Mutating a helical minibinder against a Chironomus lipid-recognition protein

The target is an MD-2-related lipid-recognition domain-containing protein from Chironomus. The site is a largely hydrophobic patch of strands and neighboring loops, which a 78-residue minibinder contacts through its first and second helices.

Target sequence: MFKLIALTVFLAISGTQAFWTACPGVLAPTSITSDVCSGSSCNVQLGQQFSAEATITFTQAHARLDTRITVFVLGVGINIPQDPPLDNICNSLFRDGVLTGCPTTPGVATVWRINLTVTSNTPTVNNARVRFEGLENGVSQVCADVTATIA

Starting binder: SEEEIIEQGFQVLALIEFFMDLLIAAQNLEKVKGSYDQAKDAYKAFMVILGGHEKEKKEAFKVFKSIEKKFKAFIASQ

Here is the predicted structure of the unmutated complex.
């Protein structure tokens, strides 16, 4: 009786607390870590600097991967502008701490490293779904959805 | 809740305006045009959601007119 109750609570808690999910039909990272993400969401303060790392095992060599970041609120997708060099994921791909760039190497774990500042005049948002993608010729090659609040 | 949906509608407009300001600063004409098209679509959809909420409709209108003014000023400067 007691053991079953404790296991049920643990499983229920674990099943509801992922801050990111795979996008349907697109290669997902094997892991994502960040100093502002834990449990079921990422929580960013206005004016905060933060970092994130997504570990990706690409299945193909990609010569170029364009960055697309989309915030969804009320089902409305709003593109977050990316200026060079951040408009191309290749400028932020690392292996063992060394910038490797593109072409990507199939079967080798590679880290997409992101460092961002959320300016103090950024609009607040609650529990938004943020989609991070790498595109080759307009086709999504890697995708993850992250739950984020900016307050 | 209806209150949360209305809040989120204003967040959408605020985010579009914020990113359009960044694109204007970058002088990216094509992406500014796309951002304005998105603002128009989001505003129209939000006005439907607001229905009879007349106070909130007036507020949303003011936000959209601010976006439109910025867009027209940018286009005129190009």
């Amino acid at each position: 009786m007691f053991k079953l109750i404790a296991l049920t609570v643990f499983l229920a808690i674990s099943g509801t607390q992922a801050f990111w999910t795979a996008c349907p039909g697109v290669l997902a990272p094997t892991s994502i870590t960040s100093d502002v993400c834990s449990g079921s969401s990422c929580n960013v303060q206005l004016g905060q600097q933060f970092s994130a790392e997504a570990t990706i095992t690409f299945t193909q060599a990609h010569a170029r991967l364009d960055t697309r970041i989309t915030v969804f609120v009320l089902g409305v997708g709003i593109n977050i502008p990316q200026d060079p060099p951040l408009d191309n994921i290749c400028n932020s791909l690392f292996r063992d701490g060394v910038l490797t760039g593109c072409p990507t190497t199939p079967g080798v774990a590679t880290v997409w490293r992101i460092n961002l500042t959320v300016t103090s005049n950024t609009p607040t948002v609650n529990n938004a779904r943020v989609r991070f993608e790498g595109l080759e010729n307009g086709v999504s090659q890697v995708c993850a959805d992250v739950t984020a609040t900016i307050a | 809740s209806e209150e949360e949906i209305i809040e989120q509608g204003f967040q959408v407009l605020a985010l579009i305006e914020f990113f359009m300001d960044l694109l204007i600063a970058a002088q990216n004409l094509e992406k500014v045009k796309g951002s304005y098209d998105q603002a128009k679509d989001a505003y129209k959809a939000f006005m439907v959601i607001l229905g009879g909420h007349e106070k909130e409709k007036k507020e949303a209108f003011k936000v959209f007119k601010s976006i439109e003014k910025k867009f027209k000023a940018f286009i005129a400067s190009q």

All structures and binding changes here are computed by a model, and none is measured. Each variant is made from the current lead, initially the starting binder, and compared with it.

1. Q to W at position 38. In helix 2, the binder's Q38 hydrogen-bonds to the backbone of target G77 and rests against target I78. What happens to predicted binding is that it drops sharply. The model cannot place this variant with confidence. Probably the bulky indole fits poorly beside the strand and cannot reproduce glutamine's hydrogen bond.

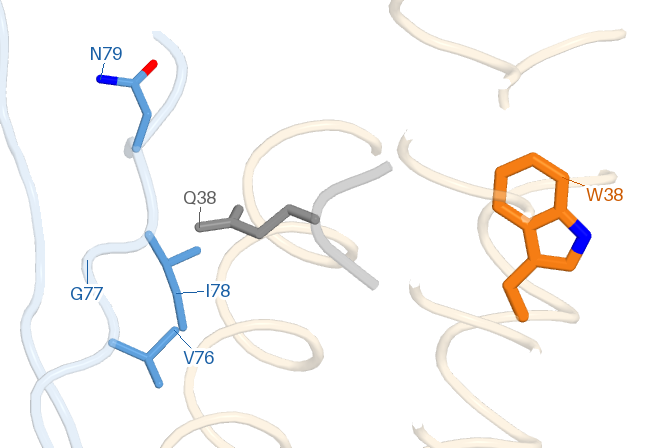
Q to W at position 38, laid onto the earlier design's pose, with the old side chain gray, the new one orange and target V76, G77, I78 and N79 blue. Here and below, any dashes link polar atoms that lie close in one sampled model; the description keeps to bonds found in a majority of the models.

2. I to V at position 5. Early in helix 1, the binder's I5 leans on target L74. Per the model, the mutation appears to be neutral, and I5 stays. Valine still reaches L74, which suggests the extra carbon is dispensable, although binder Q38 loses its contact with target I78.

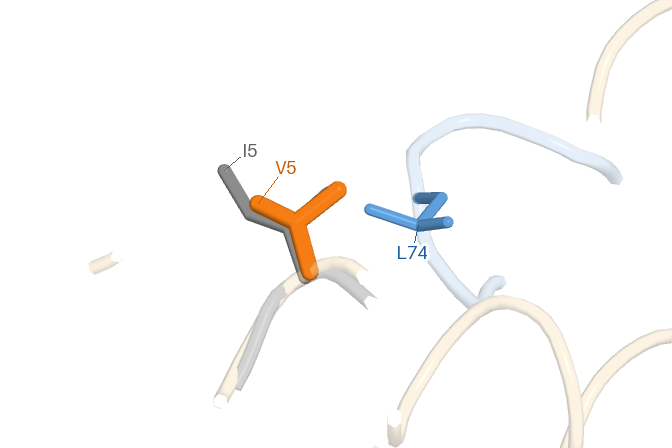
I to V at position 5, beside target L74.

3. I to L at position 5. This moves the branch point of the side chain that meets target L74. Predicted affinity for the target: worsened. Leucine only grazes L74. Isoleucine and valine both branch at the beta carbon, so bulk near the backbone may be what maintains this contact.

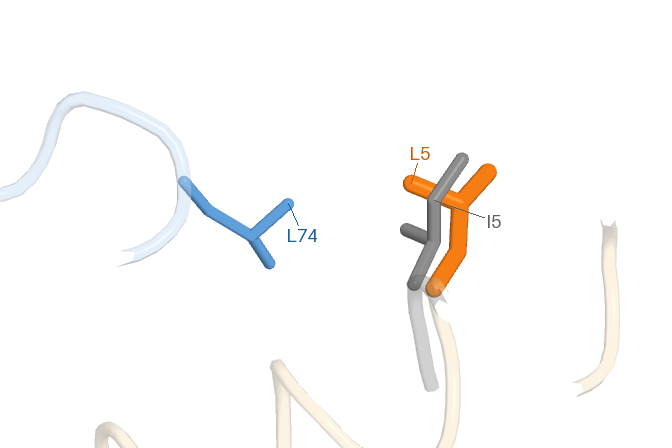
I to L at position 5, beside target L74.

4. F to L at position 18. The binder's F18, in helix 1, lies against target loop residues N121, T122 and P123. With this mutation, modelled binding suffers badly, and no reliable binding arrangement emerges. Aromatic rings stack well on proline, and leucine likely cannot replace that broad, flat face.

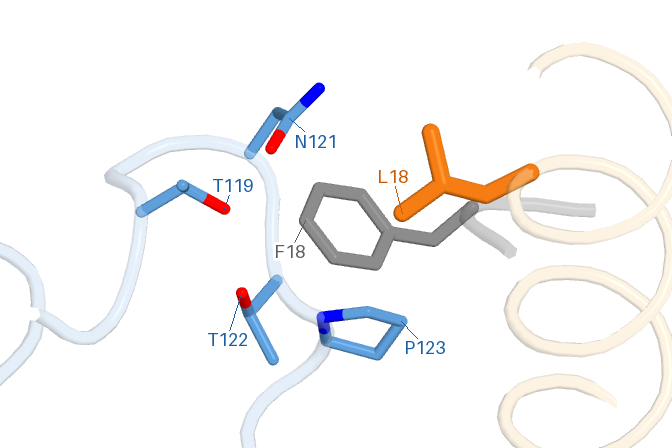
F to L at position 18, with target T119, N121, T122 and P123.

5. L to F at position 15. From the middle of helix 1, the binder's L15 bridges target I78 on a strand and P123 in a loop. I'd call this a heavy loser for predicted binding. Phenylalanine keeps P123 but trades I78 for target V125, so the larger ring seems unable to span strand and loop in the same way.

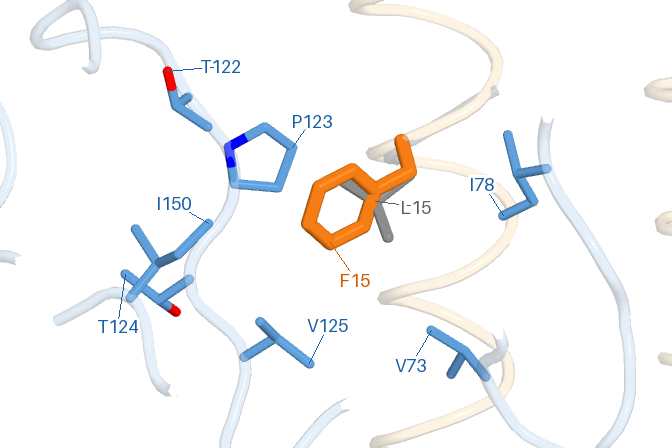
L to F at position 15, with target residues including I78, P123 and V125.

6. Q to F at position 8. The binder's Q8, in helix 1, sits against target V73 and L74. What happens to computed binding is that it falls steeply. There is no trustworthy pose to inspect, but a rigid ring may be too bulky here, however hydrophobic its neighbors are.

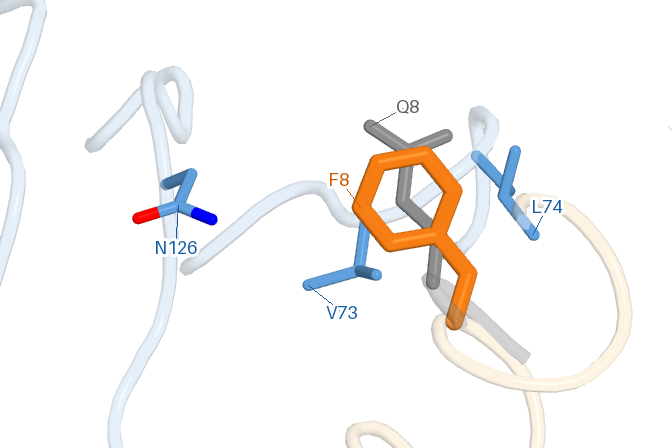
Q to F at position 8, with target V73, L74 and N126.

7. Q to I at position 38. A branched hydrocarbon replaces the glutamine that bonds to target G77 and touches I78. Per the prediction, this appears to compromise binding. Isoleucine only brushes target V76 and G77, and its side chain cannot hydrogen-bond. That loss probably outweighs a new contact between binder L22 and target P81.

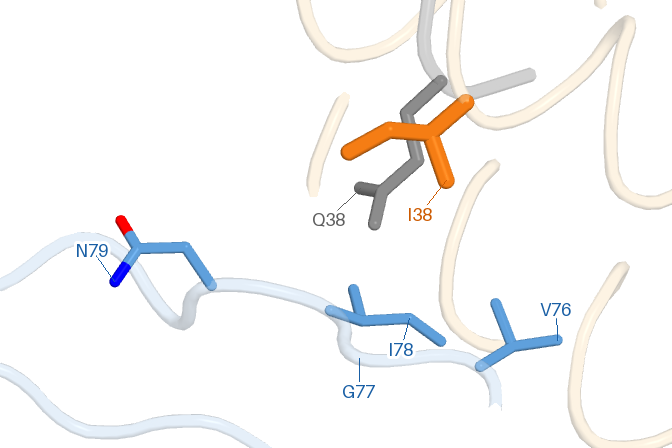
Q to I at position 38, with target V76, G77, I78 and N79.

8. L to I at position 15. The leucine between target I78 and P123 becomes its isomer. Expected affinity: much worse. Isoleucine touches both partners, but binder F19 and Q38 lose their contacts with target I78. My reading is that the different branching disturbs how the surrounding residues settle on the strand.

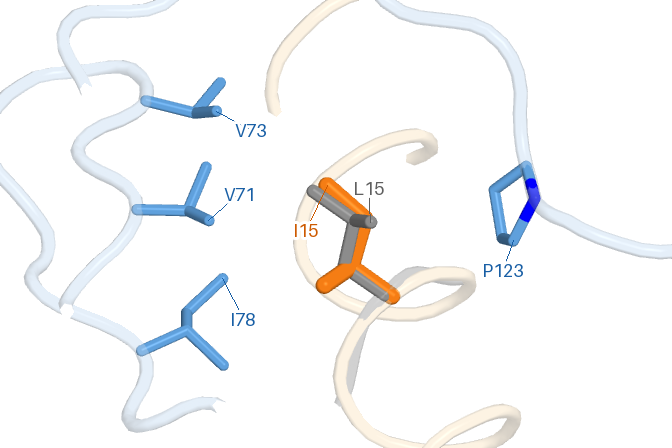
L to I at position 15, with target V71, V73, I78 and P123.

9. I to V at position 16. The binder's I16, in helix 1, also presses on target I78. As for this mutation, predicted binding is essentially unaffected, and I16 stays. Valine keeps the contact, binder Q8 and Q11 gain hydrogen bonds to the backbone of target N126, and Q11 reaches target T124. Meanwhile binder L15 loses I78, so gains and losses may cancel.

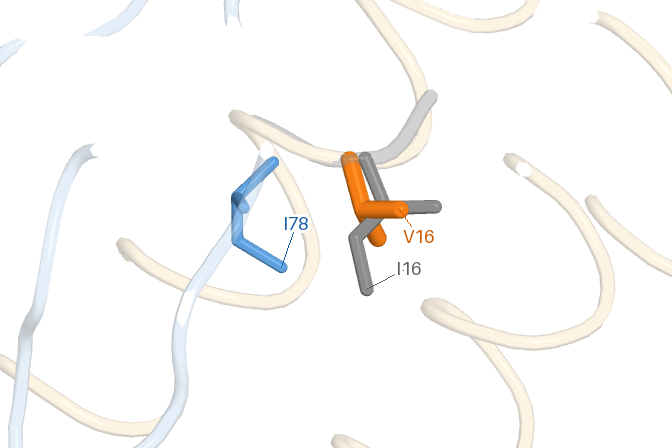
I to V at position 16, beside target I78.

10. Q to F at position 11. The binder's Q11, in helix 1, rests on target loop residue V125. I'd call this a major loss for modelled binding. The variant has no dependable placement on the target, perhaps because the ring crowds a loop that flexible glutamine can accommodate.

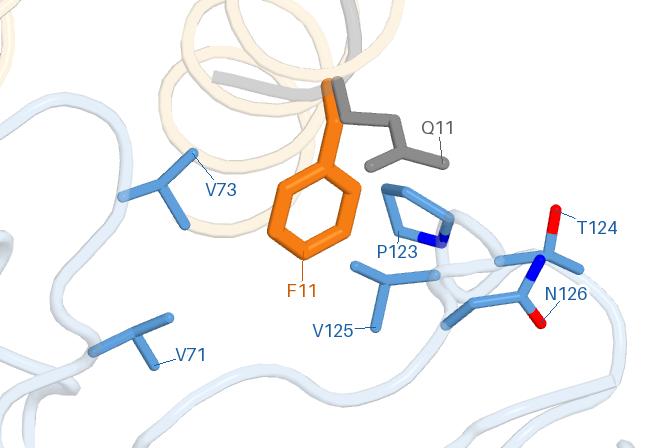
Q to F at position 11, with target residues including P123, T124, V125 and N126.

11. L to K at position 22. The binder's L22, farther along helix 1, has no consistent target contact. What happens to predicted binding is that it goes up, and this variant becomes the current lead. Lysine only skims target P81, while binder Q38 loses its contact with target I78, so the contacts don't explain the gain. A charged group may simply suit the interface rim better.

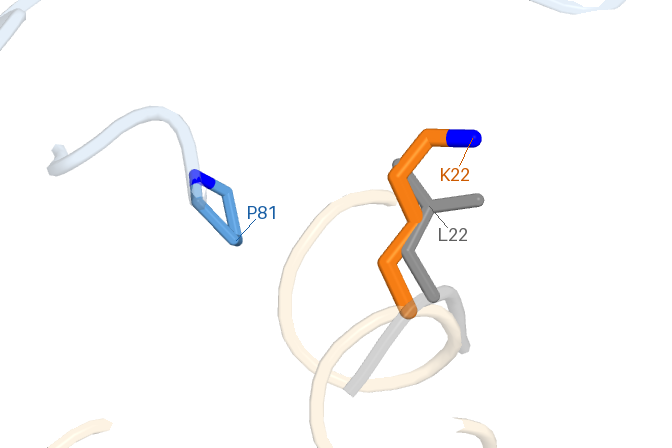
L to K at position 22, beside target P81.

12. Q to K at position 8. With K22 in place, the glutamine against target V73 and L74 becomes longer and positively charged. Per the model, this appears to boost binding, and K8 joins the current lead. Lysine keeps both contacts, while binder F19 loses target I78. No new contact accounts for the gain, though lysine's methylenes could lie along the hydrophobic pair with its charge in water.

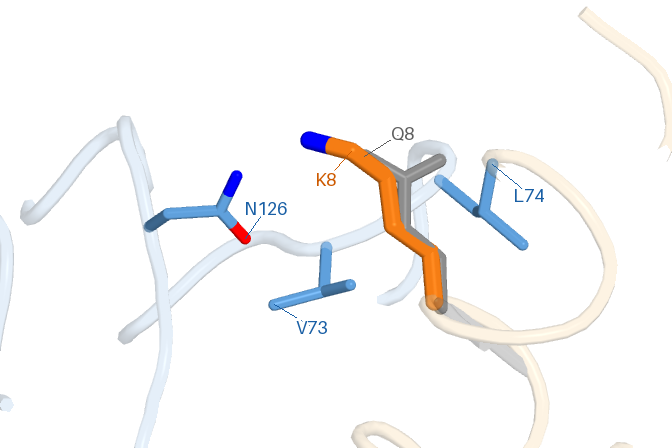
Q to K at position 8, with target V73, L74 and N126.

13. K to V at position 8. A short, branched hydrophobe replaces the lysine lying on target V73 and L74. Computed affinity: greatly worsened. Valine still meets both residues, so touching them is apparently not enough. Length or a polar tip may matter too.

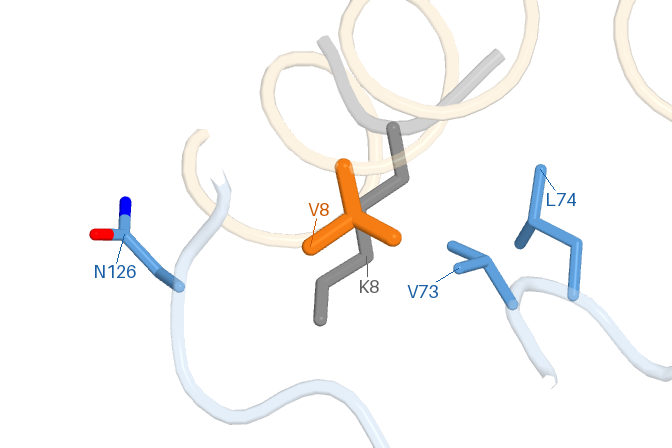
K to V at position 8, with target V73, L74 and N126.

14. K to N at position 8. The same lysine, beside target V73 and L74, becomes a short amide. Here, predicted binding suffers severely. Asparagine retains both contacts, and binder I5 and V12 even gain contacts with target L74 and I78, respectively. None of that explains the drop, but the series suggests that polarity needs to come on a long, flexible chain.

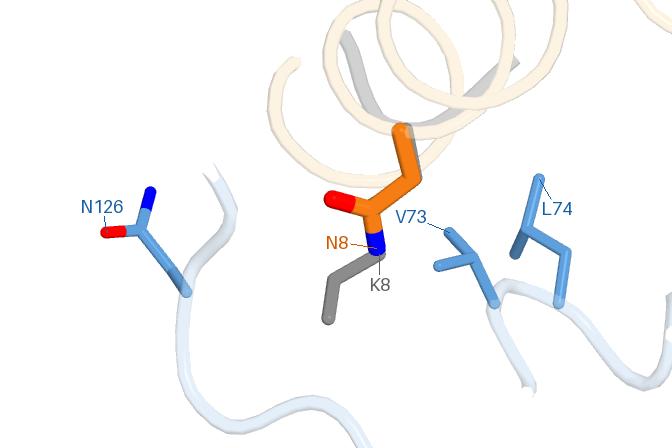
K to N at position 8, with target V73, L74 and N126.

15. I to L at position 16. The isoleucine against target I78 changes shape while keeping its size. I'd call this a big loser for expected binding. Leucine still contacts I78 and binder F19 regains it, while binder Q11 loses target V125. Since valine is tolerated in the starting binder, beta branching may be the useful feature.

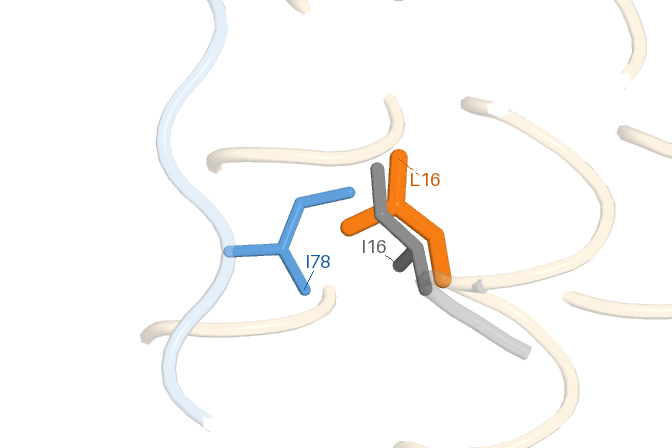
I to L at position 16, beside target I78.

16. F to A at position 19. In the current lead, this helix 1 ring lies on target loop residues I80 and P81. What happens to modelled binding is that it rises, and A19 is kept. Alanine makes only glancing contact with target I78 through P81, but binder F18 now reaches I80, and binder K22 settles on I80 and P81. Binder Q11 loses target V125. Removing the ring plausibly lets its neighbors fit more closely against the loop.

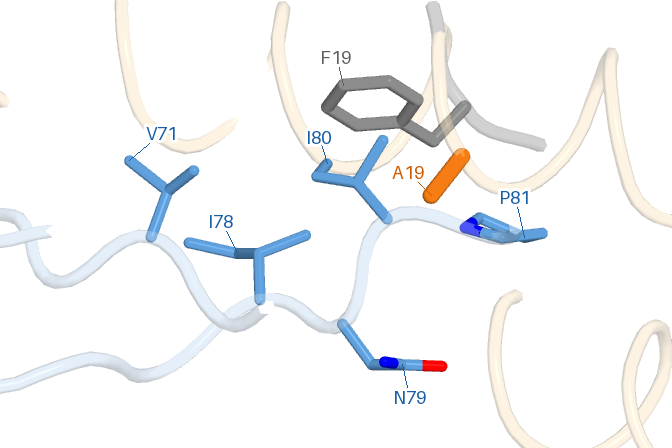
F to A at position 19, with target V71, I78, N79, I80 and P81.

The best design overall combines Q to K at position 8, F to A at position 19 and L to K at position 22. It is predicted to bind far better than the start, with a confidently modelled interface.

Final binder: SEEEIIEKGFQVLALIEFAMDKLIAAQNLEKVKGSYDQAKDAYKAFMVILGGHEKEKKEAFKVFKSIEKKFKAFIASQ

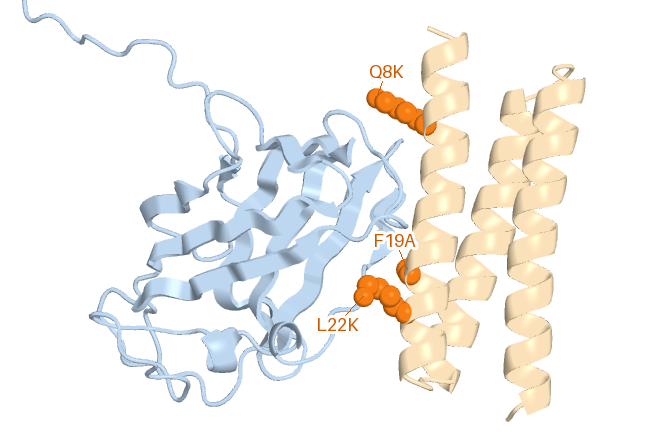
The whole final complex, with the target pale blue, the binder pale orange and the side chains that differ from the start as orange spheres.

The predictions favor a closely fitted hydrophobic face on helix 1. Binder L15 sits among target V71, I78, P123 and V125, and an aromatic F18 spans target I80 and N121 through P123. Position 16 suits a beta-branched residue against target I78. Binder V12, A14 and L23, none of them varied, add contacts with target V73 and V76, with P123, and with P81, respectively.

Around that face, the predictions favor long side chains with polar ends. Binder K8 lies along target V73 and L74, and binder Q38 hydrogen-bonds to the backbone of target G77. With a small alanine at position 19, binder K22 rests on target I80 and P81 and forms a salt bridge with target D83.

The substitutions to avoid, by these predictions, are aromatics at binder positions 8, 11, 15 and 38, short residues at 8, and loss of the ring at 18 or the amide at 38. Even exchanging leucine and isoleucine lowers predicted binding at 5, 15 and 16, so this site appears to need a match in shape as well as hydrophobicity.